Mutating a minibinder against the Rap1a immunity protein domain

The target was a Rap1a immunity protein domain-containing protein from Enterobacterales, or possibly one domain of it. The site was a largely helical surface with flanking loops, mixing aromatic and aliphatic side chains with a few charged ones.

Target sequence: MKKVMLLNGLIGMLLLFPLYSQAVTLSGYLEVKRLLALDHPSNKQLESVTQAYLNGIANGFNFYAVAVKIENQNNDNFRPLYCPPPKVEQNGDFMVKHIDAYLDKNPEVKKKQKETPLELIYILALQDAYPCHADGSL

Starting binder, 90 residues: GKKGRFTIDELILLSRIGYANDALAYAETKEEKEEFKEILLEALEKLKKSKNPRVKRLLKKVKKEVLEKLRKLEKKSGDKFFRELIKEIQ

Folding the sequences together gives this model.
Amino acid sequence: MKKVMLLNGLIGMLLLFPLYSQAVTLSGYLEVKRLLALDHPSNKQLESVTQAYLNGIANGFNFYAVAVKIENQNNDNFRPLYCPPPKVEQNGDFMVKHIDAYLDKNPEVKKKQKETPLELIYILALQDAYPCHADGSL
Amino acid sequence: GKKGRFTIDELILLSRIGYANDALAYAETKEEKEEFKEILLEALEKLKKSKNPRVKRLLKKVKKEVLEKLRKLEKKSGDKFFRELIKEIQ
Repeated sequence: MKKVMLLNGLIGMLLLFPLYSQAVTLSGYLEVKRLLALDHPSNKQLESVTQAYLNGIANGFNFYAVAVKIENQNNDNFRPLYCPPPKVEQNGDFMVKHIDAYLDKNPEVKKKQKETPLELIYILALQDAYPCHADGSL
Repeated sequence: GKKGRFTIDELILLSRIGYANDALAYAETKEEKEEFKEILLEALEKLKKSKNPRVKRLLKKVKKEVLEKLRKLEKKSGDKFFRELIKEIQ
């Protein structure tokens, strides 16, 4: 009751919108990576929850990737946001690899890590690693 | 821009559907369940309003996958929270 009033006491939208943004931010990603690098006995639970979150984000992108493959077969005018390699599983581990490579190449994006959605970093990483041809093909 | 293209915002909404739907398996408190439910429903509602026919077609597949995961959670937990959420999405 008190937690609900505190979280939603400002007409719900204020409390929920900031929590949504901060729950999946670059700063949250970097903090979880820092904590997982510490060799604590409780990291197994943190690792499992984190993997589920990252796989969930990747699954959302996989919905898009399926749509891209179908539309490219049937529609020459479709222009995808990025053009990933065929037959590579784009799971949470794939996402982490590409996000981390992008951050190493572009460390300045960390200056606004508290305002930056993790999904945006992943999109930028995919566009950098897998640009489309001018006609939107691989 | 061009009609029919996916936008970055649409892709972010898809990721949030995936994130929220998977995170519900780990939600322990009523507050956590309500938070992930609201993320999931808001993202679905915003995508439903898209005028992009490719998004509309994809949304049918997305909802099917979301409902399949929620039905597994309901069956495993017996929690009426998931039954009510399934009814709201259908």

At the start, binder helix 1 lay along the site, with its L11 against target F61, Y64, L81 and I123, its R16 paired with target E119, and its Y26 over target A52. Binder helix 3 ran past target F63, A67 and E71. All structures here were predicted, and every verdict on binding was computed from them rather than measured. Mutations always refer to the binder.

1. The short version for E35K: likely better binding. The glutamate in helix 2 had only grazed target L19, whereas the lysine rested against target S21. Its longer, positive side chain may have suited this loop and its backbone carbonyls. E35K was carried forward.

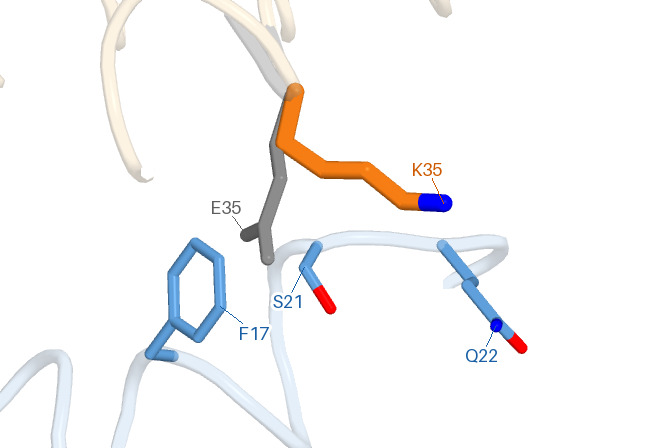
E35K near target F17, S21 and Q22, with the old binder laid onto the new pose, the old side chain gray, the new one orange and target residues blue. The close-ups each come from a single predicted structure, whose polar contacts are dashed; the text counts only contacts that most of the models share.

2. After L58F, the predicted affinity for the target was far lower. The leucine in helix 3 had sat against target F63 and A67, and the variant could not be placed reliably. The rigid ring may have been awkward in a space that fitted leucine.

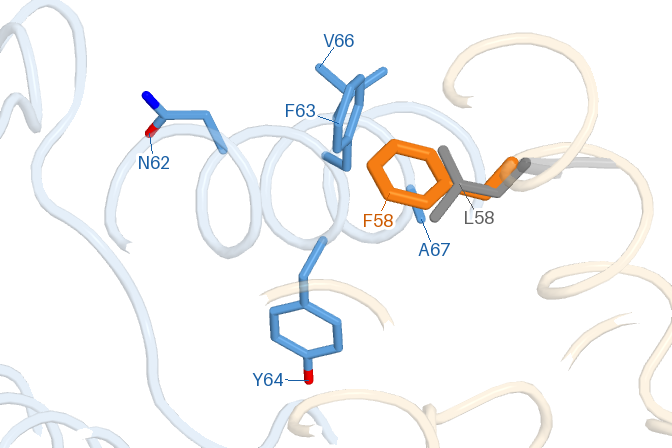
L58F laid onto the earlier design's pose, near target F63, Y64 and A67.

3. With L14N in place, the binder appeared in the model to fall far short of the running best. This helix 1 leucine had covered target G60, and no dependable pose emerged without it. A glycine leaves a flat patch on a helix, where a polar amide was probably a poor substitute for a greasy side chain.

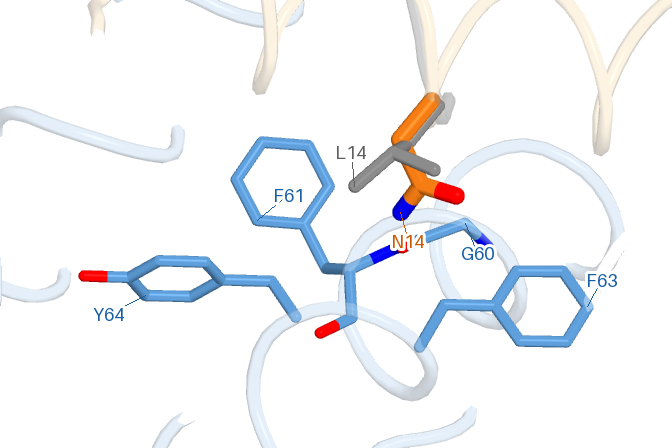
L14N laid onto the earlier design's pose, near target G60, F63 and Y64.

4. For A23I, the prediction was better binding. The alanine in helix 1 had touched target Y53, and isoleucine kept that contact while reaching target A52. The extra nonpolar surface plausibly filled a gap in this pose. The running best became A23I/E35K.

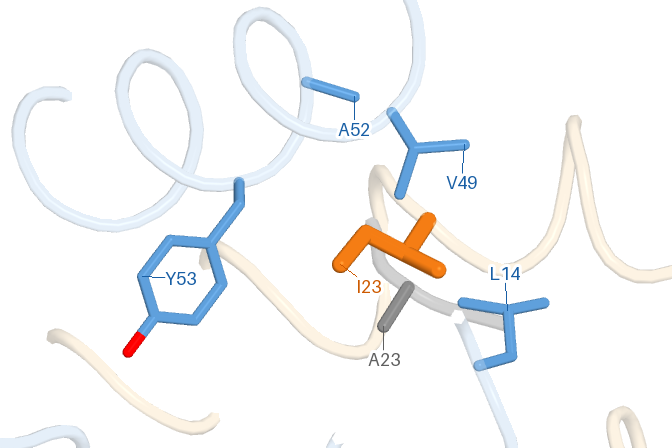
A23I with target V49, A52 and Y53.

5. After L11R, the computed affinity dropped steeply. The leucine in helix 1 had nestled among target F61, Y64 and I123, while the arginine variant found no convincing placement. Burying a charge in that hydrophobic pocket was the likely problem.

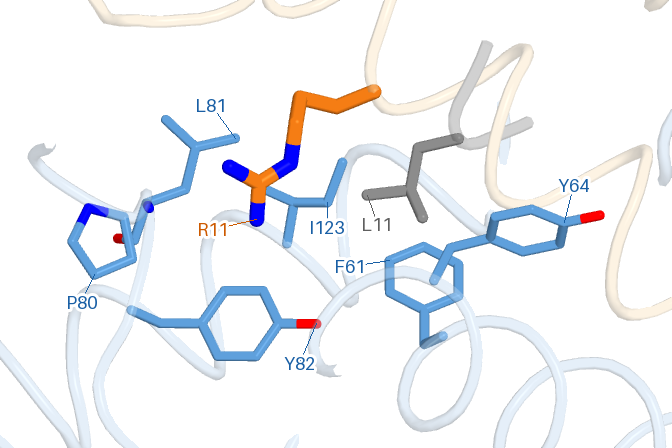
L11R with target F61, Y64, L81 and I123.

6. With L58F in place, now on top of A23I/E35K, the binder was predicted to underperform the running best. The ring kept leucine's contact with target A67 but left target F63 for V66 and I70. Binder L14 picked up target F63, and binder D22 lost its hydrogen bond to target N59. Making room for the ring seems to have disturbed helix 1 as well.

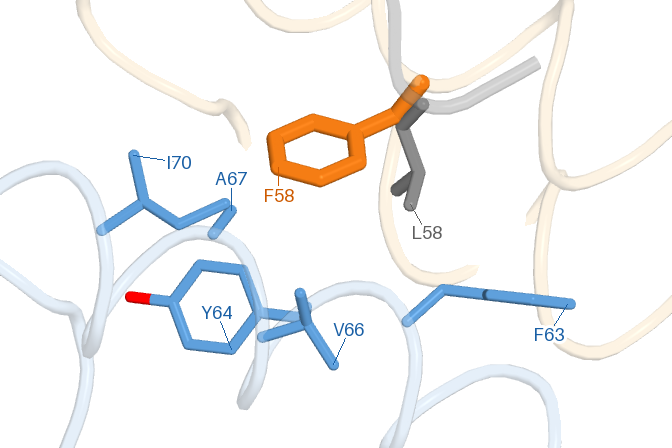
L58F with target F63, V66, A67 and I70.

7. The short version for Y19G: better predicted binding. The tyrosine in helix 1 had pressed against target Y53, G56 and I57, which glycine hardly reached. Elsewhere, binder R16 gained a salt bridge to target E119, and binder I23 met target M13 and V49. Binder S15 and D22 lost hydrogen bonds to target E119 and N59, and binder F36 left target Y20. Removing the ring may have let the helix seat better overall. Y19G/A23I/E35K became the running best.

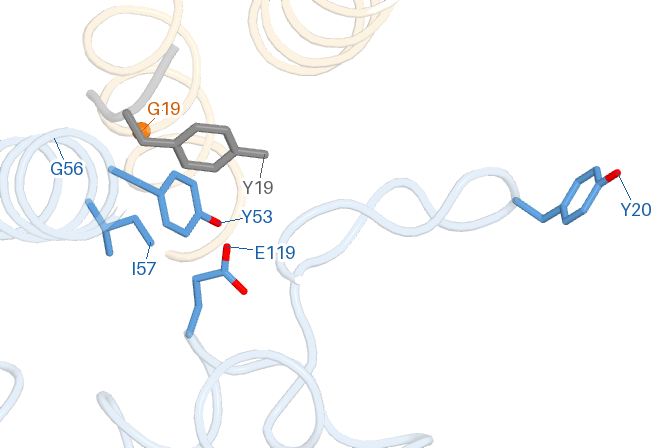
Y19G with target Y53, G56, I57 and E119.

8. After the reversion K35E, the expected affinity was far lower. By now the lysine was hydrogen bonding to the backbone of target P18 and S21, whereas glutamate, which cannot donate such bonds, held no lasting contact. Binder I23 and F36 also left target M13, and binder I39 left target F17, although binder F6 gained target F78. Lysine apparently helped hold that stretch of the target alongside helix 2.

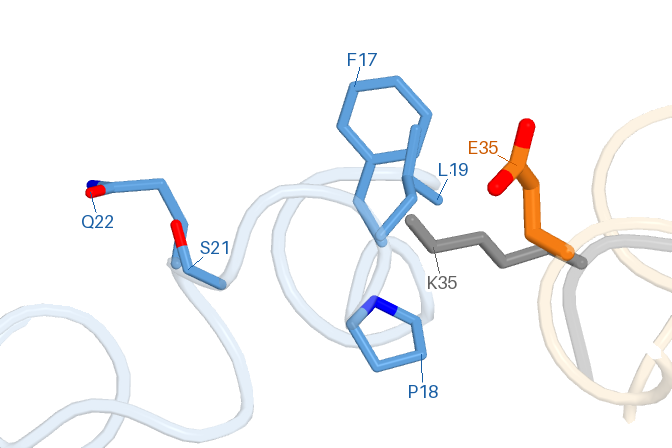
K35E with target F17, P18 and S21.

9. With L14S in place, the modelled binder trailed the running best by a wide margin. Leucine had spanned target G60 and Y64, and the serine variant had no trustworthy pose. As with asparagine, the loss of nonpolar cover was the probable cause.

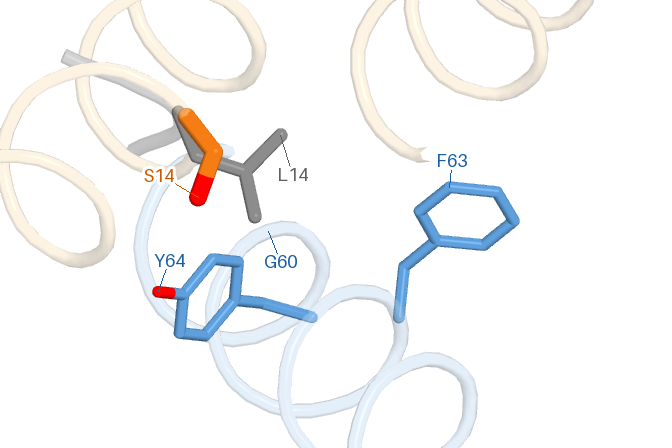
L14S with target G60, F63 and Y64.

10. For Y26L, the prediction was worse binding. The tyrosine in helix 1 had lain across target S48, V49 and A52, and leucine kept only V49 and A52. Hydrogen bonds from binder E42 to target Q22 and from binder E65 to target N59 also went. The broad ring presumably covered these small residues better.

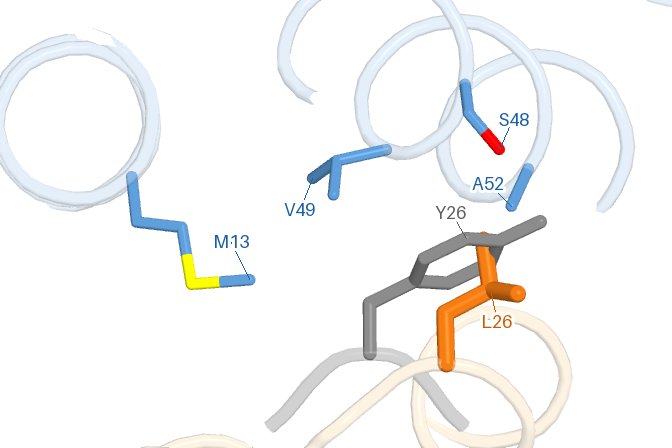
Y26L with target S48, V49 and A52.

11. After L14K, the predicted affinity was much lower. Where leucine had contacted target G60 and Y64, lysine gave no reliable complex. Its long hydrocarbon stem did not rescue it, so all the substitutions here pointed toward a need for a nonpolar side chain.

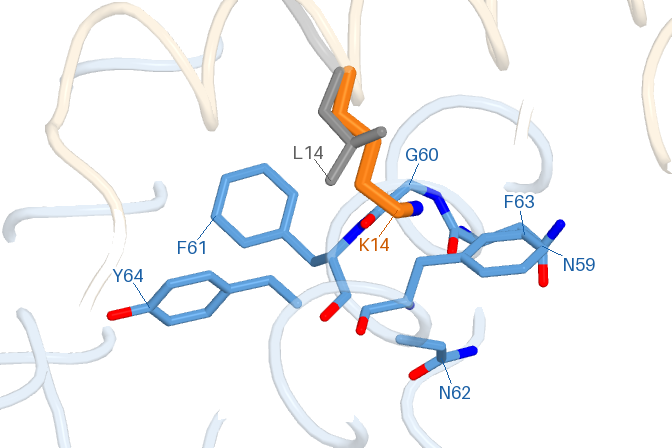
L14K laid onto the earlier design's pose, near target G60, F63 and Y64.

12. With G19S in place, the binder was computed to fall well behind the running best. Serine made real contact with target Y53, which glycine had only brushed. Binder S15 regained its hydrogen bond to target E119 and binder F6 met target F78, but binder K35 and E65 lost their bonds to the target's S21 backbone and N59. Since glycine beat both tyrosine and serine, even a small side chain may have hindered close approach.

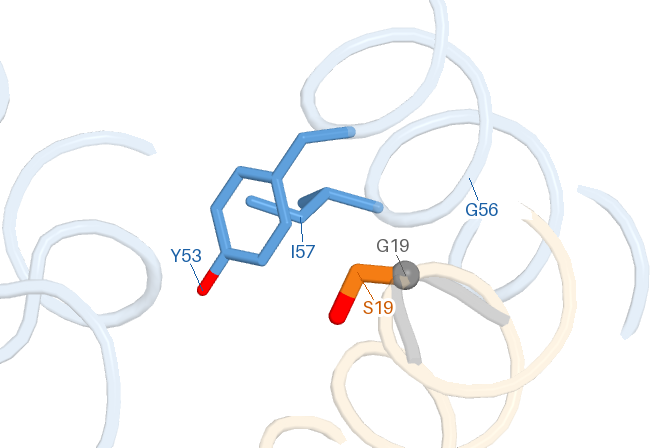
G19S with target Y53, G56 and I57.

13. The short version for E65I: weaker binding expected. The glutamate in helix 3 had both leaned on target F63 and hydrogen bonded to target N59. Isoleucine kept only the packing, while binder F6 traded target A67 for F78. The missing polar tip was the simplest explanation.

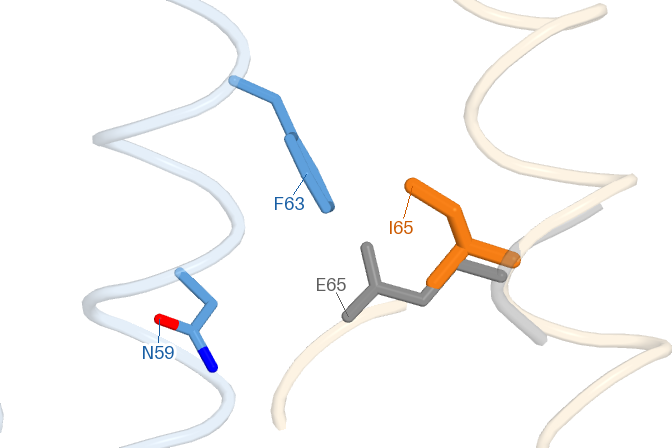
E65I with target N59 and F63.

14. After R16N, the modelled affinity fell sharply. The arginine in helix 1 had touched target A23 and formed a salt bridge with target E119, and the short, neutral asparagine scarcely reached either. Binder S15 gained contact with target E119, but binder K35, E42 and E65 lost hydrogen bonds to target S21, Q22 and N59, respectively. The charge pair probably steadied the wider interface.

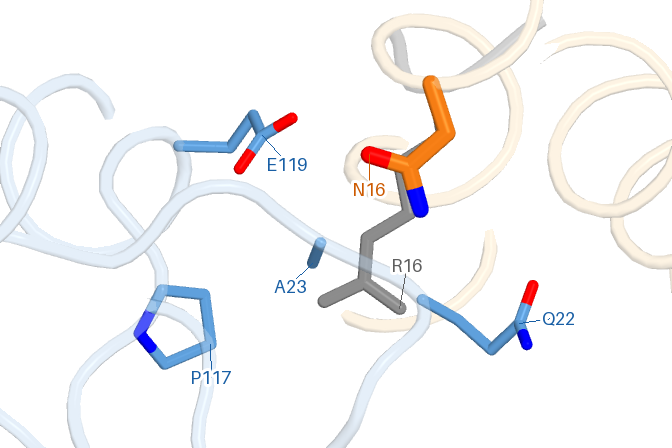
R16N with target Q22, A23 and E119.

15. With E28D in place, the binder was predicted to underperform the running best badly. This loop glutamate had only skimmed target Q45, and aspartate made no persistent contact. Binder K35 and E42 lost their hydrogen bonds to the target's S21 backbone and Q22. The local contacts did not explain so large an effect.

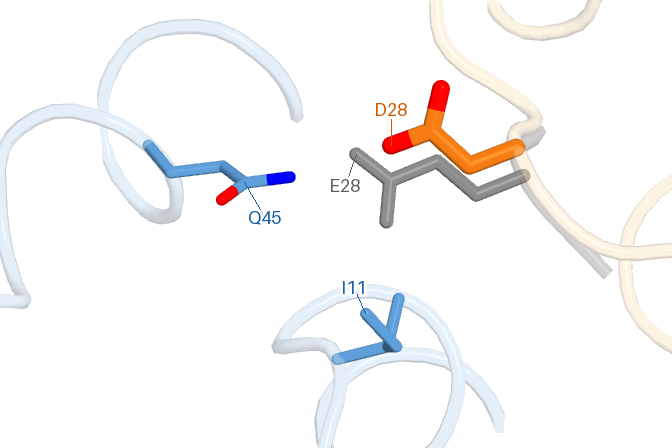
E28D with target I11 and Q45.

16. For R5W, the prediction was essentially no change. The arginine, in the loop before helix 1, had lain against target R79 and hydrogen bonded to its backbone. Tryptophan gave up that bond but spread across target E71, F78 and R79, perhaps an even trade. The running best kept its arginine.

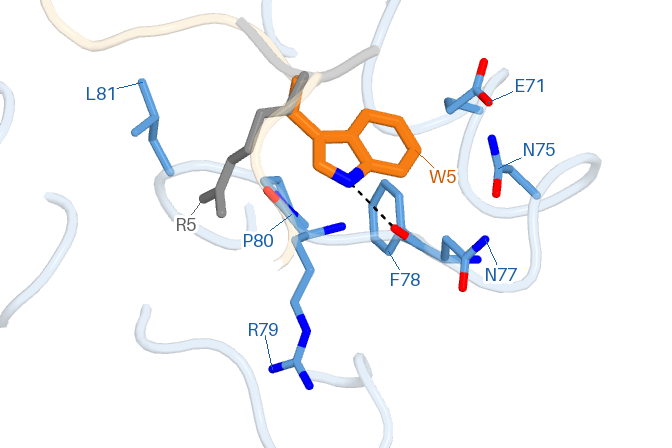
R5W with target E71, F78 and R79.

17. After L11W, the computed affinity was far lower. Leucine had fitted among target F61, Y64, L81 and I123, and the tryptophan variant could not be positioned with confidence. Taken with L11R, this suggested a pocket with limited room, where being hydrophobic was not enough.

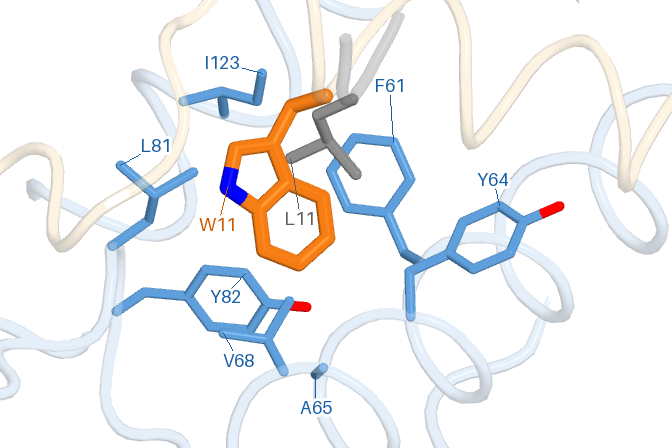
L11W with target F61, Y64, L81 and I123.

18. With L58P in place, the modelled binder lagged far behind the running best. Leucine's contact with target F63 gave way to a proline contact with target A67. Binder R5, F6 and I23 lost packing against target R79, A67 and M13, respectively, while binder I39 and R57 met target S21 and I70. Proline lacks a backbone amide hydrogen and likely distorted helix 3.

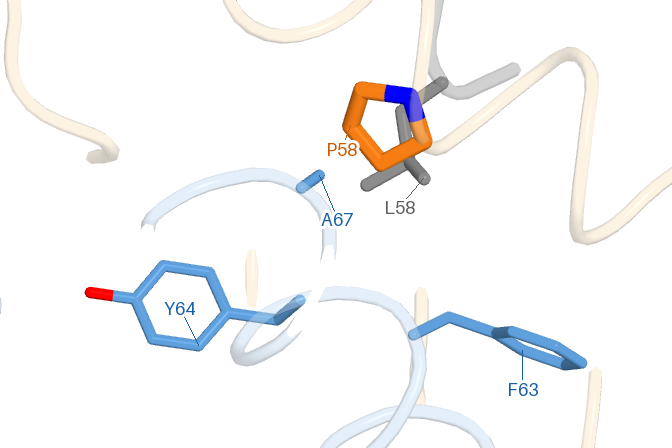
L58P with target F63, Y64 and A67.

19. The short version for the reversion I23A: far better predicted binding. Isoleucine had touched target M13, F17, V49 and Y53, and alanine kept only Y53, but the pose shifted. Binder K3 gained a backbone hydrogen bond to target N72, and binder R5 and I8 reached target L81 and I123. Binder R5, F6 and L11 gave up packing against target R79, A67 and L81, respectively. Only Y19G distinguished this background from that of trial 4, so bulk that helped beside tyrosine may have blocked a better seating beside glycine. The mutation was kept.

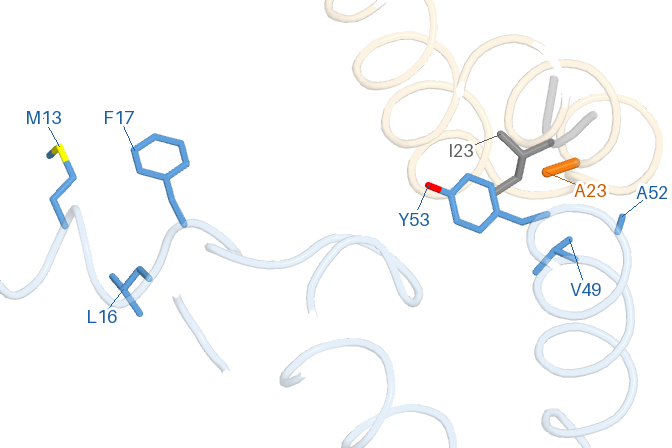
I23A with target M13, F17, V49 and Y53.

The best design overall was Y19G/E35K, which had a confidently modelled interface and was predicted to bind far better than the start.

Final binder: GKKGRFTIDELILLSRIGGANDALAYAETKEEKEKFKEILLEALEKLKKSKNPRVKRLLKKVKKEVLEKLRKLEKKSGDKFFRELIKEIQ

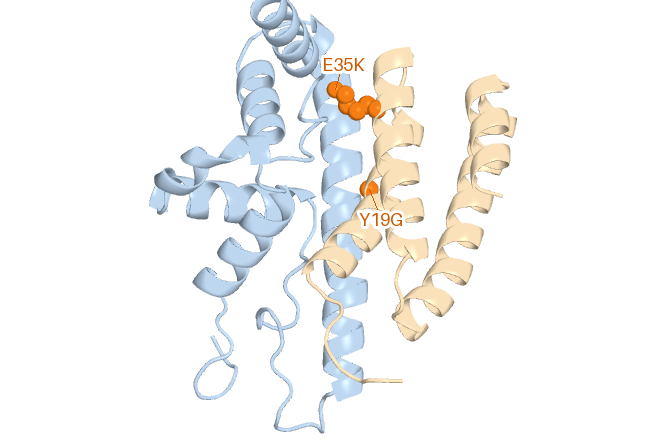
The whole final complex, with the target pale blue, the binder pale orange and the side chains that differ from the start as orange spheres.

The predictions favored a binder whose helix 1 carried the interface. That meant leucine at binder positions 11 and 14 for the hydrophobic patch around target F61 and Y64, arginine at 16 for target E119, and tyrosine at 26 over target V49 and A52. Opposite target Y53, the best combination was the smallest tried, glycine at binder position 19 with alanine at 23, and the preference at 23 depended on what sat at 19.

Around that core, they favored binder K35 by the target's S21 and Q22 loop, binder E28 by target Q45, and binder L58 by target F63 and Y64. Glutamate did better than isoleucine at binder position 65, while position 5 accepted arginine or tryptophan. The binder changes to avoid were polar or charged residues at 14, arginine or tryptophan at 11, phenylalanine or proline at 58, shorter side chains at 16 and 28, and a negative charge at 35. Extra contact at a single position was a poor guide unless the rest of the binder could still settle against the target.